The starting design was a nanobody, a single-domain antibody fragment, posed against a GIY-YIG nuclease family protein from Flavobacteriaceae. Both the poses and the verdicts on binding described here came from computation; nothing was measured. Residues are numbered sequentially along each chain as shown.

Target sequence: MPYCYILYSPSKNTYYTGFTQTDLTDRISKHNSGFYDKTYSSYCNDWTLYLSIECNDVNQAIKIEKHIKRMKSKVYITNLKKYPEMVDKLLDL
Starting nanobody, the first baseline: QVQLVESGGGLVQVGGSLRLSCVVSGSISPNFVEGWYRQAPGKRREMVADIDSFGGKFYAGSVKGRFTISRDNAKKTSYLQMNNVKPEDTGVYYCRLVEIKTYWGQGTQVTVSS

Backbone model:
Amino acid sequence: MPYCYILYSPSKNTYYTGFTQTDLTDRISKHNSGFYDKTYSSYCNDWTLYLSIECNDVNQAIKIEKHIKRMKSKVYITNLKKYPEMVDKLLDL
Amino acid sequence: QVQLVESGGGLVQVGGSLRLSCVVSGSISPNFVEGWYRQAPGKRREMVADIDSFGGKFYAGSVKGRFTISRDNAKKTSYLQMNNVKPEDTGVYYCRLVEIKTYWGQGTQVTVSS
Repeated sequence: MPYCYILYSPSKNTYYTGFTQTDLTDRISKHNSGFYDKTYSSYCNDWTLYLSIECNDVNQAIKIEKHIKRMKSKVYITNLKKYPEMVDKLLDL
Repeated sequence: QVQLVESGGGLVQVGGSLRLSCVVSGSISPNFVEGWYRQAPGKRREMVADIDSFGGKFYAGSVKGRFTISRDNAKKTSYLQMNNVKPEDTGVYYCRLVEIKTYWGQGTQVTVSS
């Protein structure tokens, strides 16, 4: 059950994109606790779920995660939540 | 199995108010985002507002200051308070829950009349 997920930090007003095949709740807790030391996410401790994209397989989750990261755009990320049709198009990659 | 049931839609006059409710049944992850989306005829479905499990809120620019989203966690119910409604607020309003999966309600019609 792979996912591409986007987290939001209210304190830093920033986003983090990742993927997982495991429990998303546990993954968010690990990001907030600093478990992934020296990662970009380790400077925030208030990550909240922004968006989750259920993928058909791990290769799709990785492809979508890389696409979102490549855009380097807060506007693109907010539009993914604003317009569900955009997520549907990503699942067609 | 998670199910979402919207209620509270209907006819409302320009400048009036309406309150939508969405009840979630079933077990959900403690990390979720619950929101309201709308679709006007000939337009794509778009976000109106959402609220995360910690009470963080986002609003579309077109409704900011007029609409308020809230959630009663004990009742597993979200509310969209629509104030000072405009003709462009007409559409089908959908409740959405994102956690492990994405769930949609069946939609409730809101019609703003002059």

The nanobody sat on its target with all three CDR loops and part of its framework. In CDR1, S29 hydrogen-bonded to the target's T25, P30 lay against that same threonine, N31 touched I28, and V33 rested on L49 and Y50. In CDR2, D50 formed a salt bridge with the target's K81, D52 and F54 met T48, and F58 reached Y8 and Y50. In CDR3, V98 and the backbone of E99 met S52, I100 lay on Y3, and K101 was beside E54. The framework residues Y37, R44, E46, M47 and W104 covered the target's K81, K82, Y83 and P84. Each mutant below was compared with the baseline, the best design at that point.

The first mutant carried the swap I100W, in CDR3. It was expected to be a much weaker binder, so the baseline stayed. I100 had been resting on the target's Y3, and the model could not place W100 reliably. Tryptophan is far larger than isoleucine, and the likely problem was a lack of room for it.

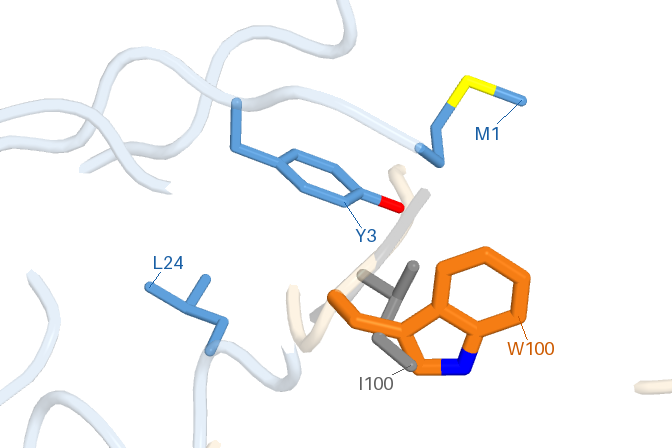
Close-up of I100W, with the old side chain in gray, the new one in orange and the target's M1, Y3 and L24 in blue. Dashes in these pictures mark polar contacts in a single prediction; the text goes by what most predictions agree on, which may be fewer bonds.

Next came R96W, also in CDR3. Predicted binding was sharply reduced, and the baseline was kept. R96 had made only slight contact with the target's L51 and K81, and W96 had no dependable position in the model. So little contact was there to lose that the contacts don't explain the size of the drop.

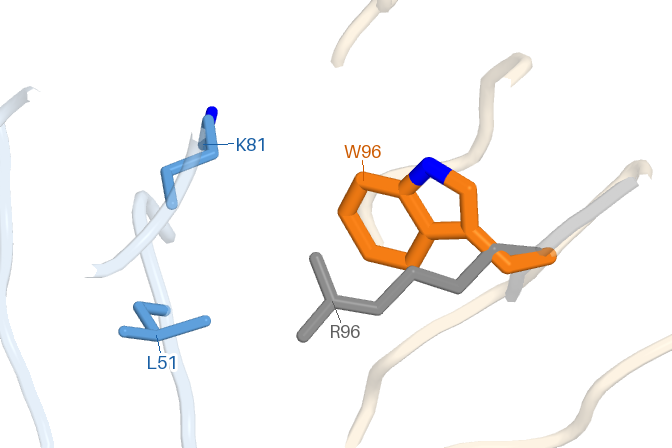
Close-up of R96W laid onto the earlier design's pose, with the target's L51 and K81.

F58W changed one aromatic residue of CDR2 into a larger one. The predicted effect was negative, though not among the most severe, and the baseline held. F58 had been in contact with the target's Y8 and Y50, while W58 could not be placed with confidence. Since both side chains are aromatic, the extra size is the likelier fault.

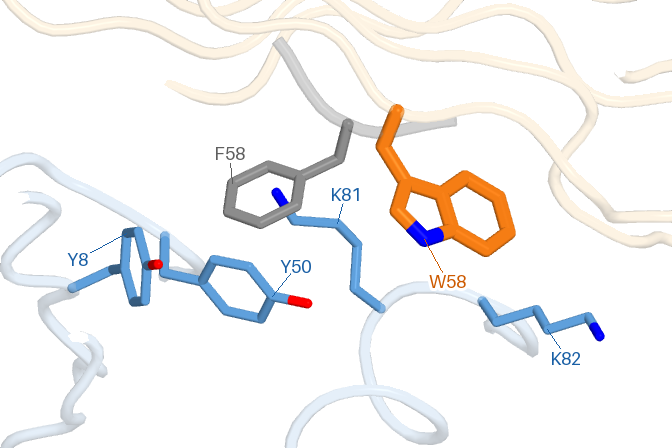
Close-up of F58W, with the target's Y8, Y50, K81 and K82.

Another mutant combined two CDR1 swaps, S29L and P30H. It was expected to be a much weaker binder and was dropped. Before the change, the binder's S29 hydrogen-bonded to the target's T25, and P30 touched the same residue. Neither replacement had a trustworthy pose. Leucine cannot hydrogen-bond through its side chain, which may have mattered, but the two swaps came together and their shares can't be separated.

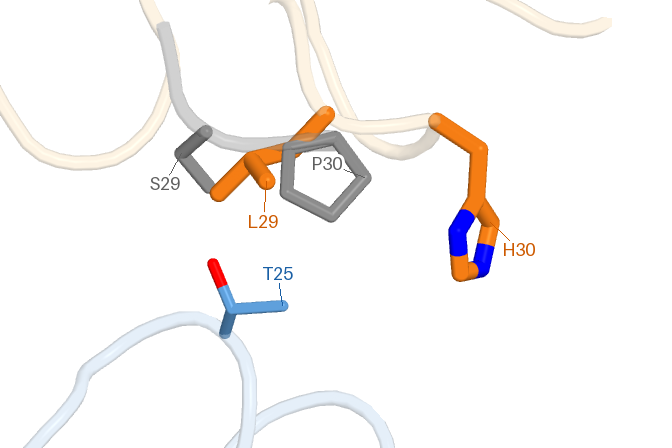
Close-up of S29L and P30H, with the target's T25.

D50S removed an acid from CDR2. Predicted binding fell steeply, and the baseline was unchanged. D50 had paired its negative charge with the positive charge of the target's K81. Serine is polar but uncharged, so it could not keep that salt bridge, and this loss probably accounts for much of the damage. The model gave no firm position for S50.

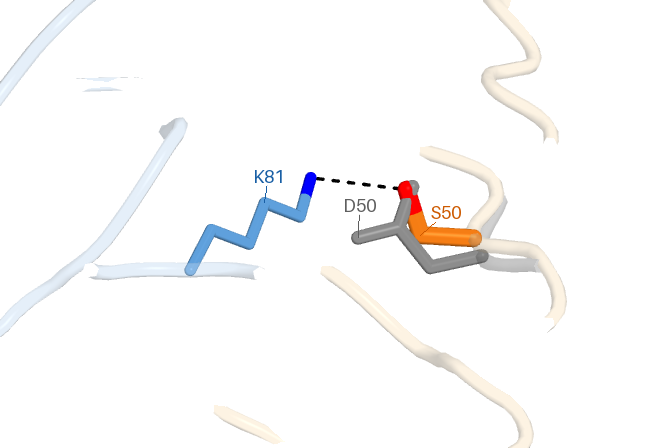
Close-up of D50S, with the target's K81.

N31Y put an aromatic residue into CDR1. The mutant was expected to be a stronger binder and became the new baseline. N31 had touched only the target's I28. Y31 kept that contact, added T25, and hydrogen-bonded to the target's own S29, which is not to be confused with the binder's S29. Tyrosine offers both a broad nonpolar ring and a polar hydroxyl, a mix that seems to suit this patch.

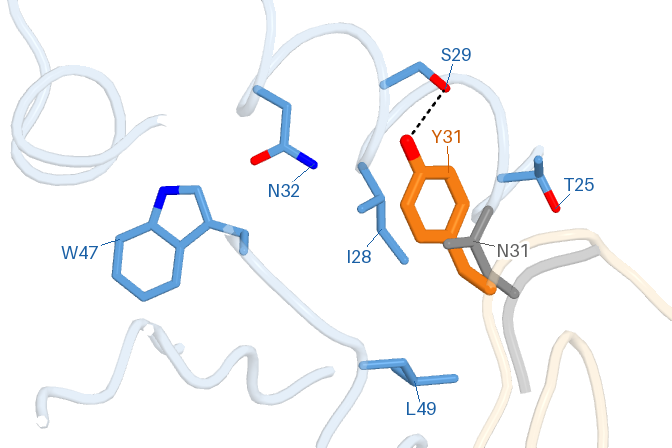
Close-up of N31Y, with the target's T25, I28, S29, N32, W47 and L49.

R96N returned to the CDR3 arginine, now beside Y31. Predicted binding was reduced, and the baseline stayed. N96 held no lasting contact with the target, where R96 had brushed L51 and K81. Elsewhere, V98 gained L49 and the backbone of I100 gained a hydrogen bond to S52, but D50 lost its packing against K81. That last change, at a charged pairing, may have outweighed the gains.

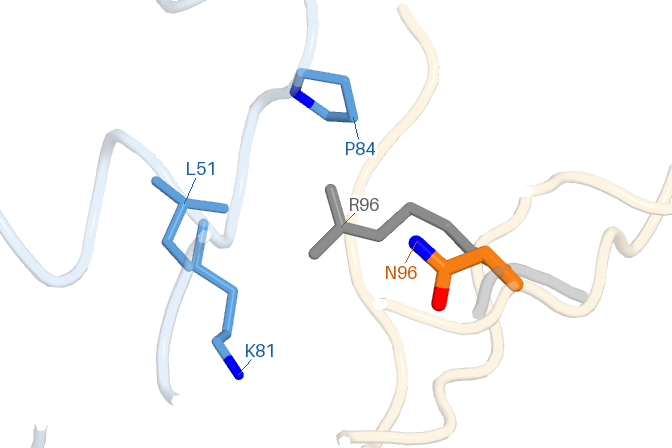
Close-up of R96N, with the target's L51, K81 and P84.

K101Y replaced a CDR3 lysine with an aromatic residue. The predicted effect was strongly negative, so the swap was not carried forward. K101 had lain against the target's E54, where opposite charges suit each other. Tyrosine has no positive charge to offer, a plausible reason for the loss, and its position in the model was uncertain.

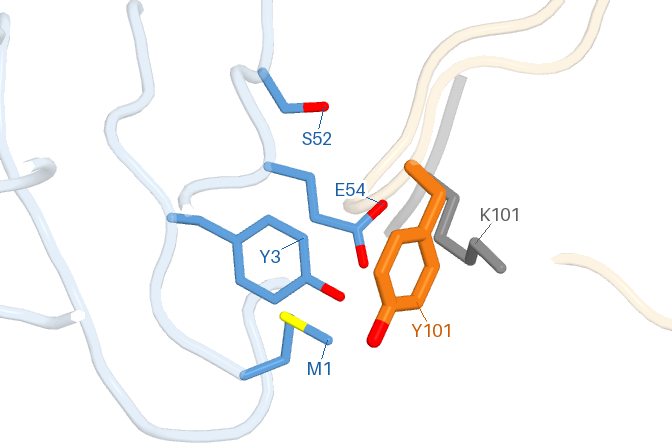
Close-up of K101Y laid onto the earlier design's pose, with the target's M1, Y3, S52 and E54.

V33Y enlarged a side chain in CDR1. It was expected to be a much weaker binder, and the baseline remained. V33 had only grazed the target's L49, Y50 and K81. Y33 gained real contacts, with L49, L51 and the backbone of S52, and its neighbor F32 picked up L24 and L49. In exchange, S29, P30 and Y31 all lost their contacts with T25. The bulkier residue probably displaced the rest of the loop.

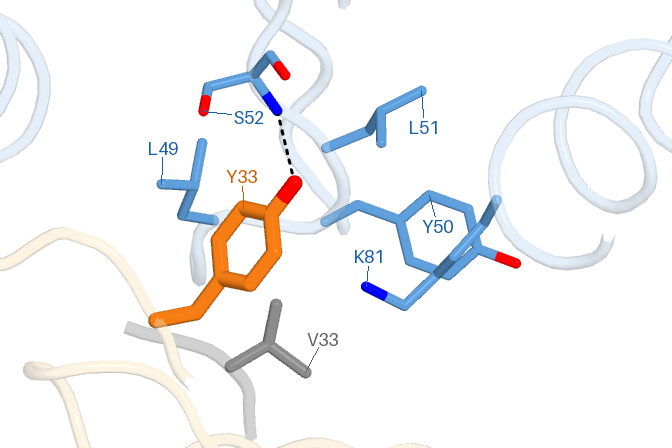
Close-up of V33Y, with the target's L49, Y50, L51, S52 and K81.

K101H tried a different ring at the CDR3 lysine. Predicted binding was again far lower, and the baseline was kept. H101 did hydrogen-bond to the target's E54, but I100 lost its packing on Y3. Histidine is usually mostly uncharged at neutral pH, so it may be a poor stand-in for lysine opposite an acid, even with a hydrogen bond in place.

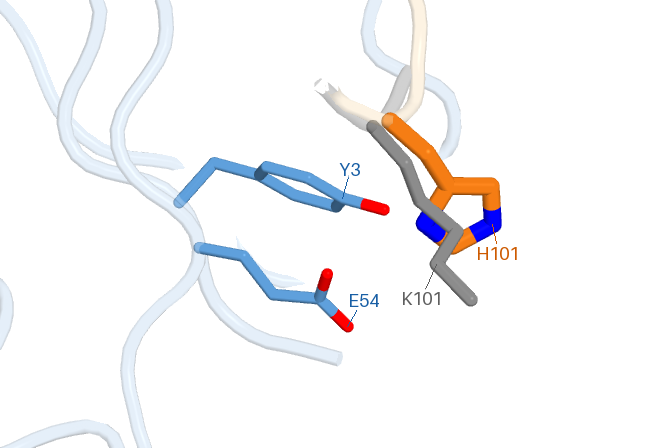
Close-up of K101H, with the target's Y3 and E54.

S29F placed a large aromatic residue in CDR1. The predicted effect was negative and large, and the baseline did not change. The binder's S29 had been hydrogen-bonding to the target's T25. Phenylalanine is bulky and has no polar group in its side chain to replace that bond, which probably hurt. The model did not settle on a reliable place for it.

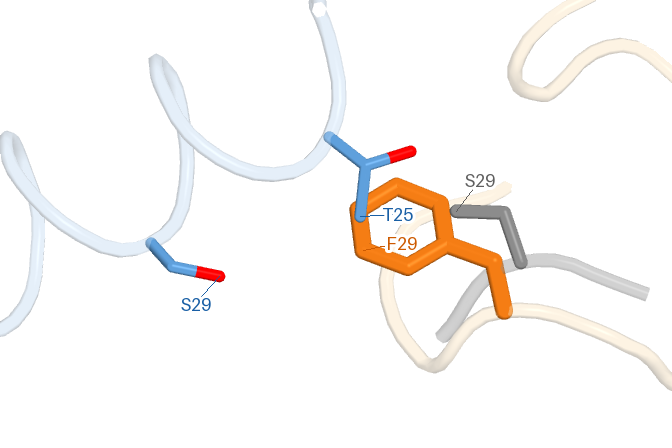
Close-up of S29F, with the target's T25 and S29.

I100W was then tried again, this time on the baseline containing Y31. It was still expected to be a much weaker binder, and it was set aside. Here W100 could be placed: it kept the backbone hydrogen bond to the target's Y3 and touched both Y3 and L24. Y31, however, lost its hydrogen bond to the target's S29. The tryptophan's size may have forced that trade, though one lost bond hardly explains so large a drop.

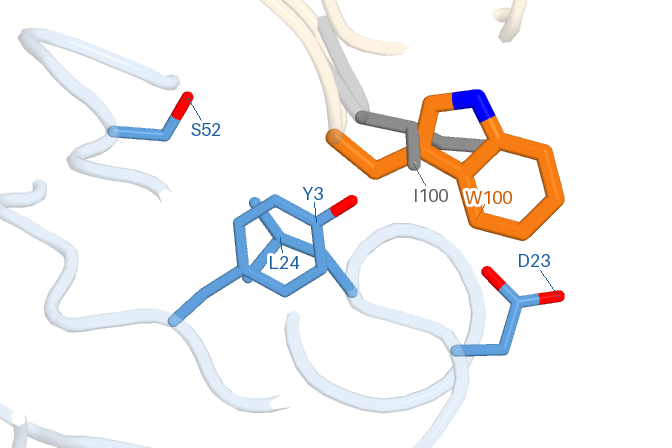
Close-up of I100W on the Y31 baseline, with the target's Y3, D23, L24 and S52.

F32V trimmed an aromatic residue in CDR1. Predicted binding was greatly reduced, and the baseline stood. F32 had made only faint contact with the target's L49, and V32 had no dependable pose. Valine is smaller and not aromatic, but such a light contact does not explain the scale of the loss.

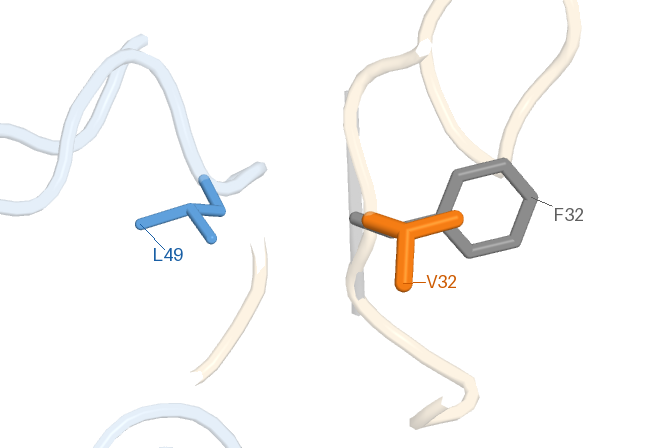
Close-up of F32V, with the target's L49.

V33D introduced a negative charge in CDR1. The mutant was expected to be a much weaker binder, leaving the baseline as it was. V33 had lightly touched the target's L49, Y50 and K81. An acid might have been expected to welcome the nearby lysine, yet D33 could not be placed with confidence, and the contacts give no clear reason.

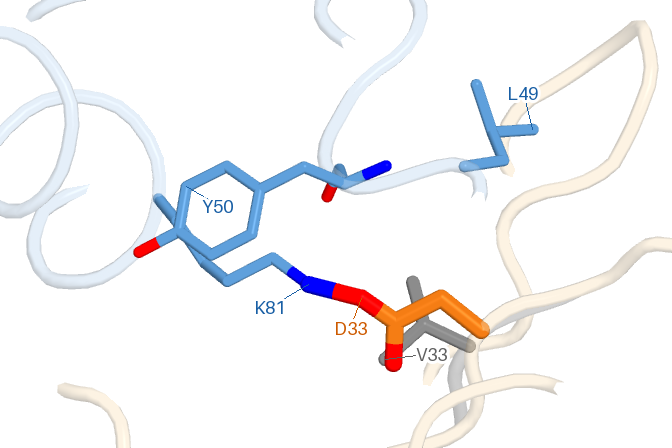
Close-up of V33D, with the target's L49, Y50 and K81.

One mutant paired D52N in CDR2 with I100E in CDR3. The predicted effect was strongly negative, and neither swap was kept. D52 had rested on the target's T48, while I100 had met Y3 through both its side chain and a backbone hydrogen bond. Neither new residue was confidently positioned. Placing a charged glutamate where a nonpolar side chain had sat on a tyrosine is a plausible fault, but the pairing leaves the blame unassigned.

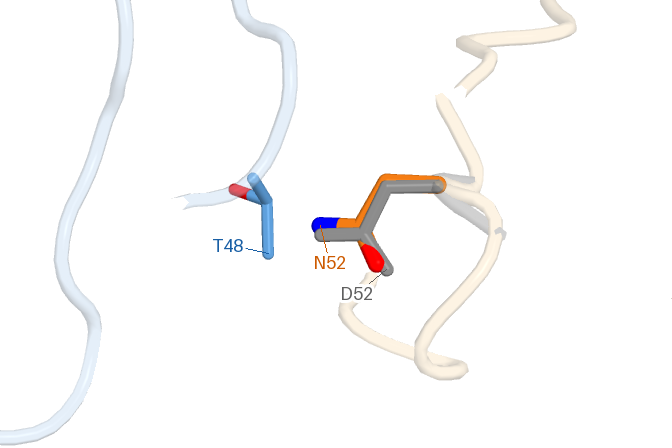
Close-up of D52N laid onto the earlier design's pose, with the target's T48.

I100P put a compact, nonpolar residue at the same CDR3 position. The mutant was expected to be a much stronger binder and became the baseline. P100 stayed on the target's Y3 and added L24, while its backbone hydrogen bond moved from Y3 to S52. There were costs: Y31 lost its hydrogen bond to the target's S29, and K101 lost its contact with E54. W100 had touched Y3 and L24 too, so proline's smaller size is a likelier advantage than the contacts alone.

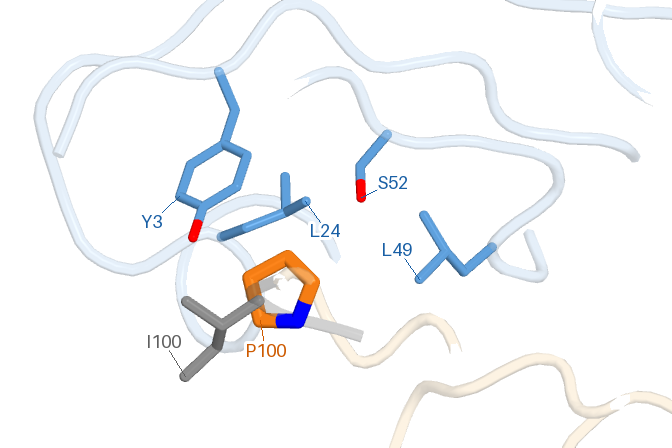
Close-up of I100P, with the target's Y3, L24, L49 and S52.

Another mutant joined V33S in CDR1 with D52L in CDR2. Predicted binding was improved, and both swaps entered the baseline. S33 hydrogen-bonded to the target's K81, which V33 had only skimmed. L52 gave up D52's contact with T48 and lay instead on Y8 and Y50, a nonpolar side chain against two aromatic ones. Nearby, F54 gained Y8 and P10, and Y31 regained its bond to the target's S29. The gain belongs to the pair, since neither swap was tested alone.

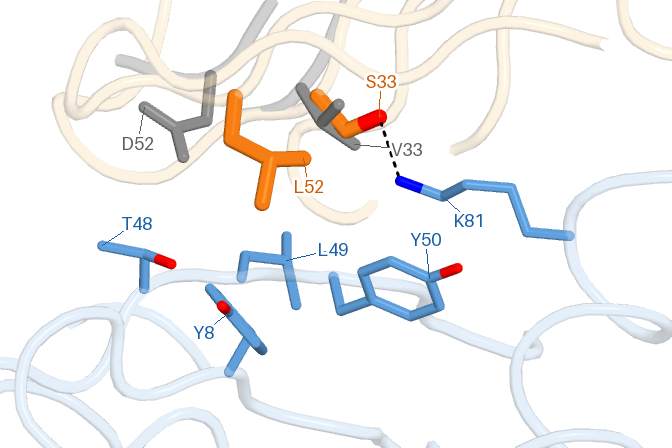
Close-up of V33S and D52L, with the target's Y8, T48, L49, Y50 and K81.

That mutant was the best overall, and it was predicted to bind far more strongly than the starting design. It carried N31Y, V33S, D52L and I100P.

Final sequence: QVQLVESGGGLVQVGGSLRLSCVVSGSISPYFSEGWYRQAPGKRREMVADILSFGGKFYAGSVKGRFTISRDNAKKTSYLQMNNVKPEDTGVYYCRLVEPKTYWGQGTQVTVSS

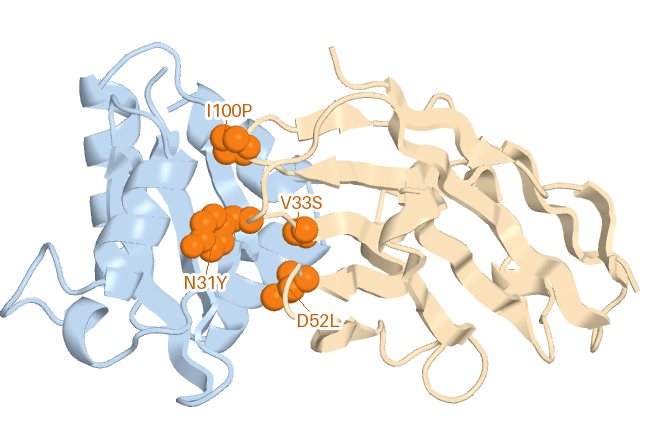
The whole final complex, with the target in pale blue, the binder in pale orange and the side chains that differ from the start as orange spheres.

Taken together, the predictions favor a binder that matches each patch of this target in charge, polarity and size. Opposite K81, they favor keeping the acid D50. Near T25, they favor a small polar residue at 29 and a tyrosine at 31, which also reaches I28 and the target's S29. Against Y3 and L24, position 100 favored compact proline; tryptophan failed there twice, and glutamate failed alongside another swap. Serine at 33 and leucine at 52 did well as a pair, but their separate worth is unknown. Tyrosine and aspartate at 33 each did badly.

Some positions were best left alone. F58, beside Y8 and Y50 at the start, did not tolerate a larger ring. F32 and R96 resisted every swap tried, though their light contacts don't show why. K101 also lost out to both replacements, yet its contact with E54 vanished in the much stronger P100 mutant, so that contact alone cannot be the whole reason to keep it. The framework contacts with K81, K82, Y83 and P84 lasted from the first design to the final one, but they were never tested by a swap. What the predictions most consistently warn against is added bulk in tight places and the loss of a charge that has a partner.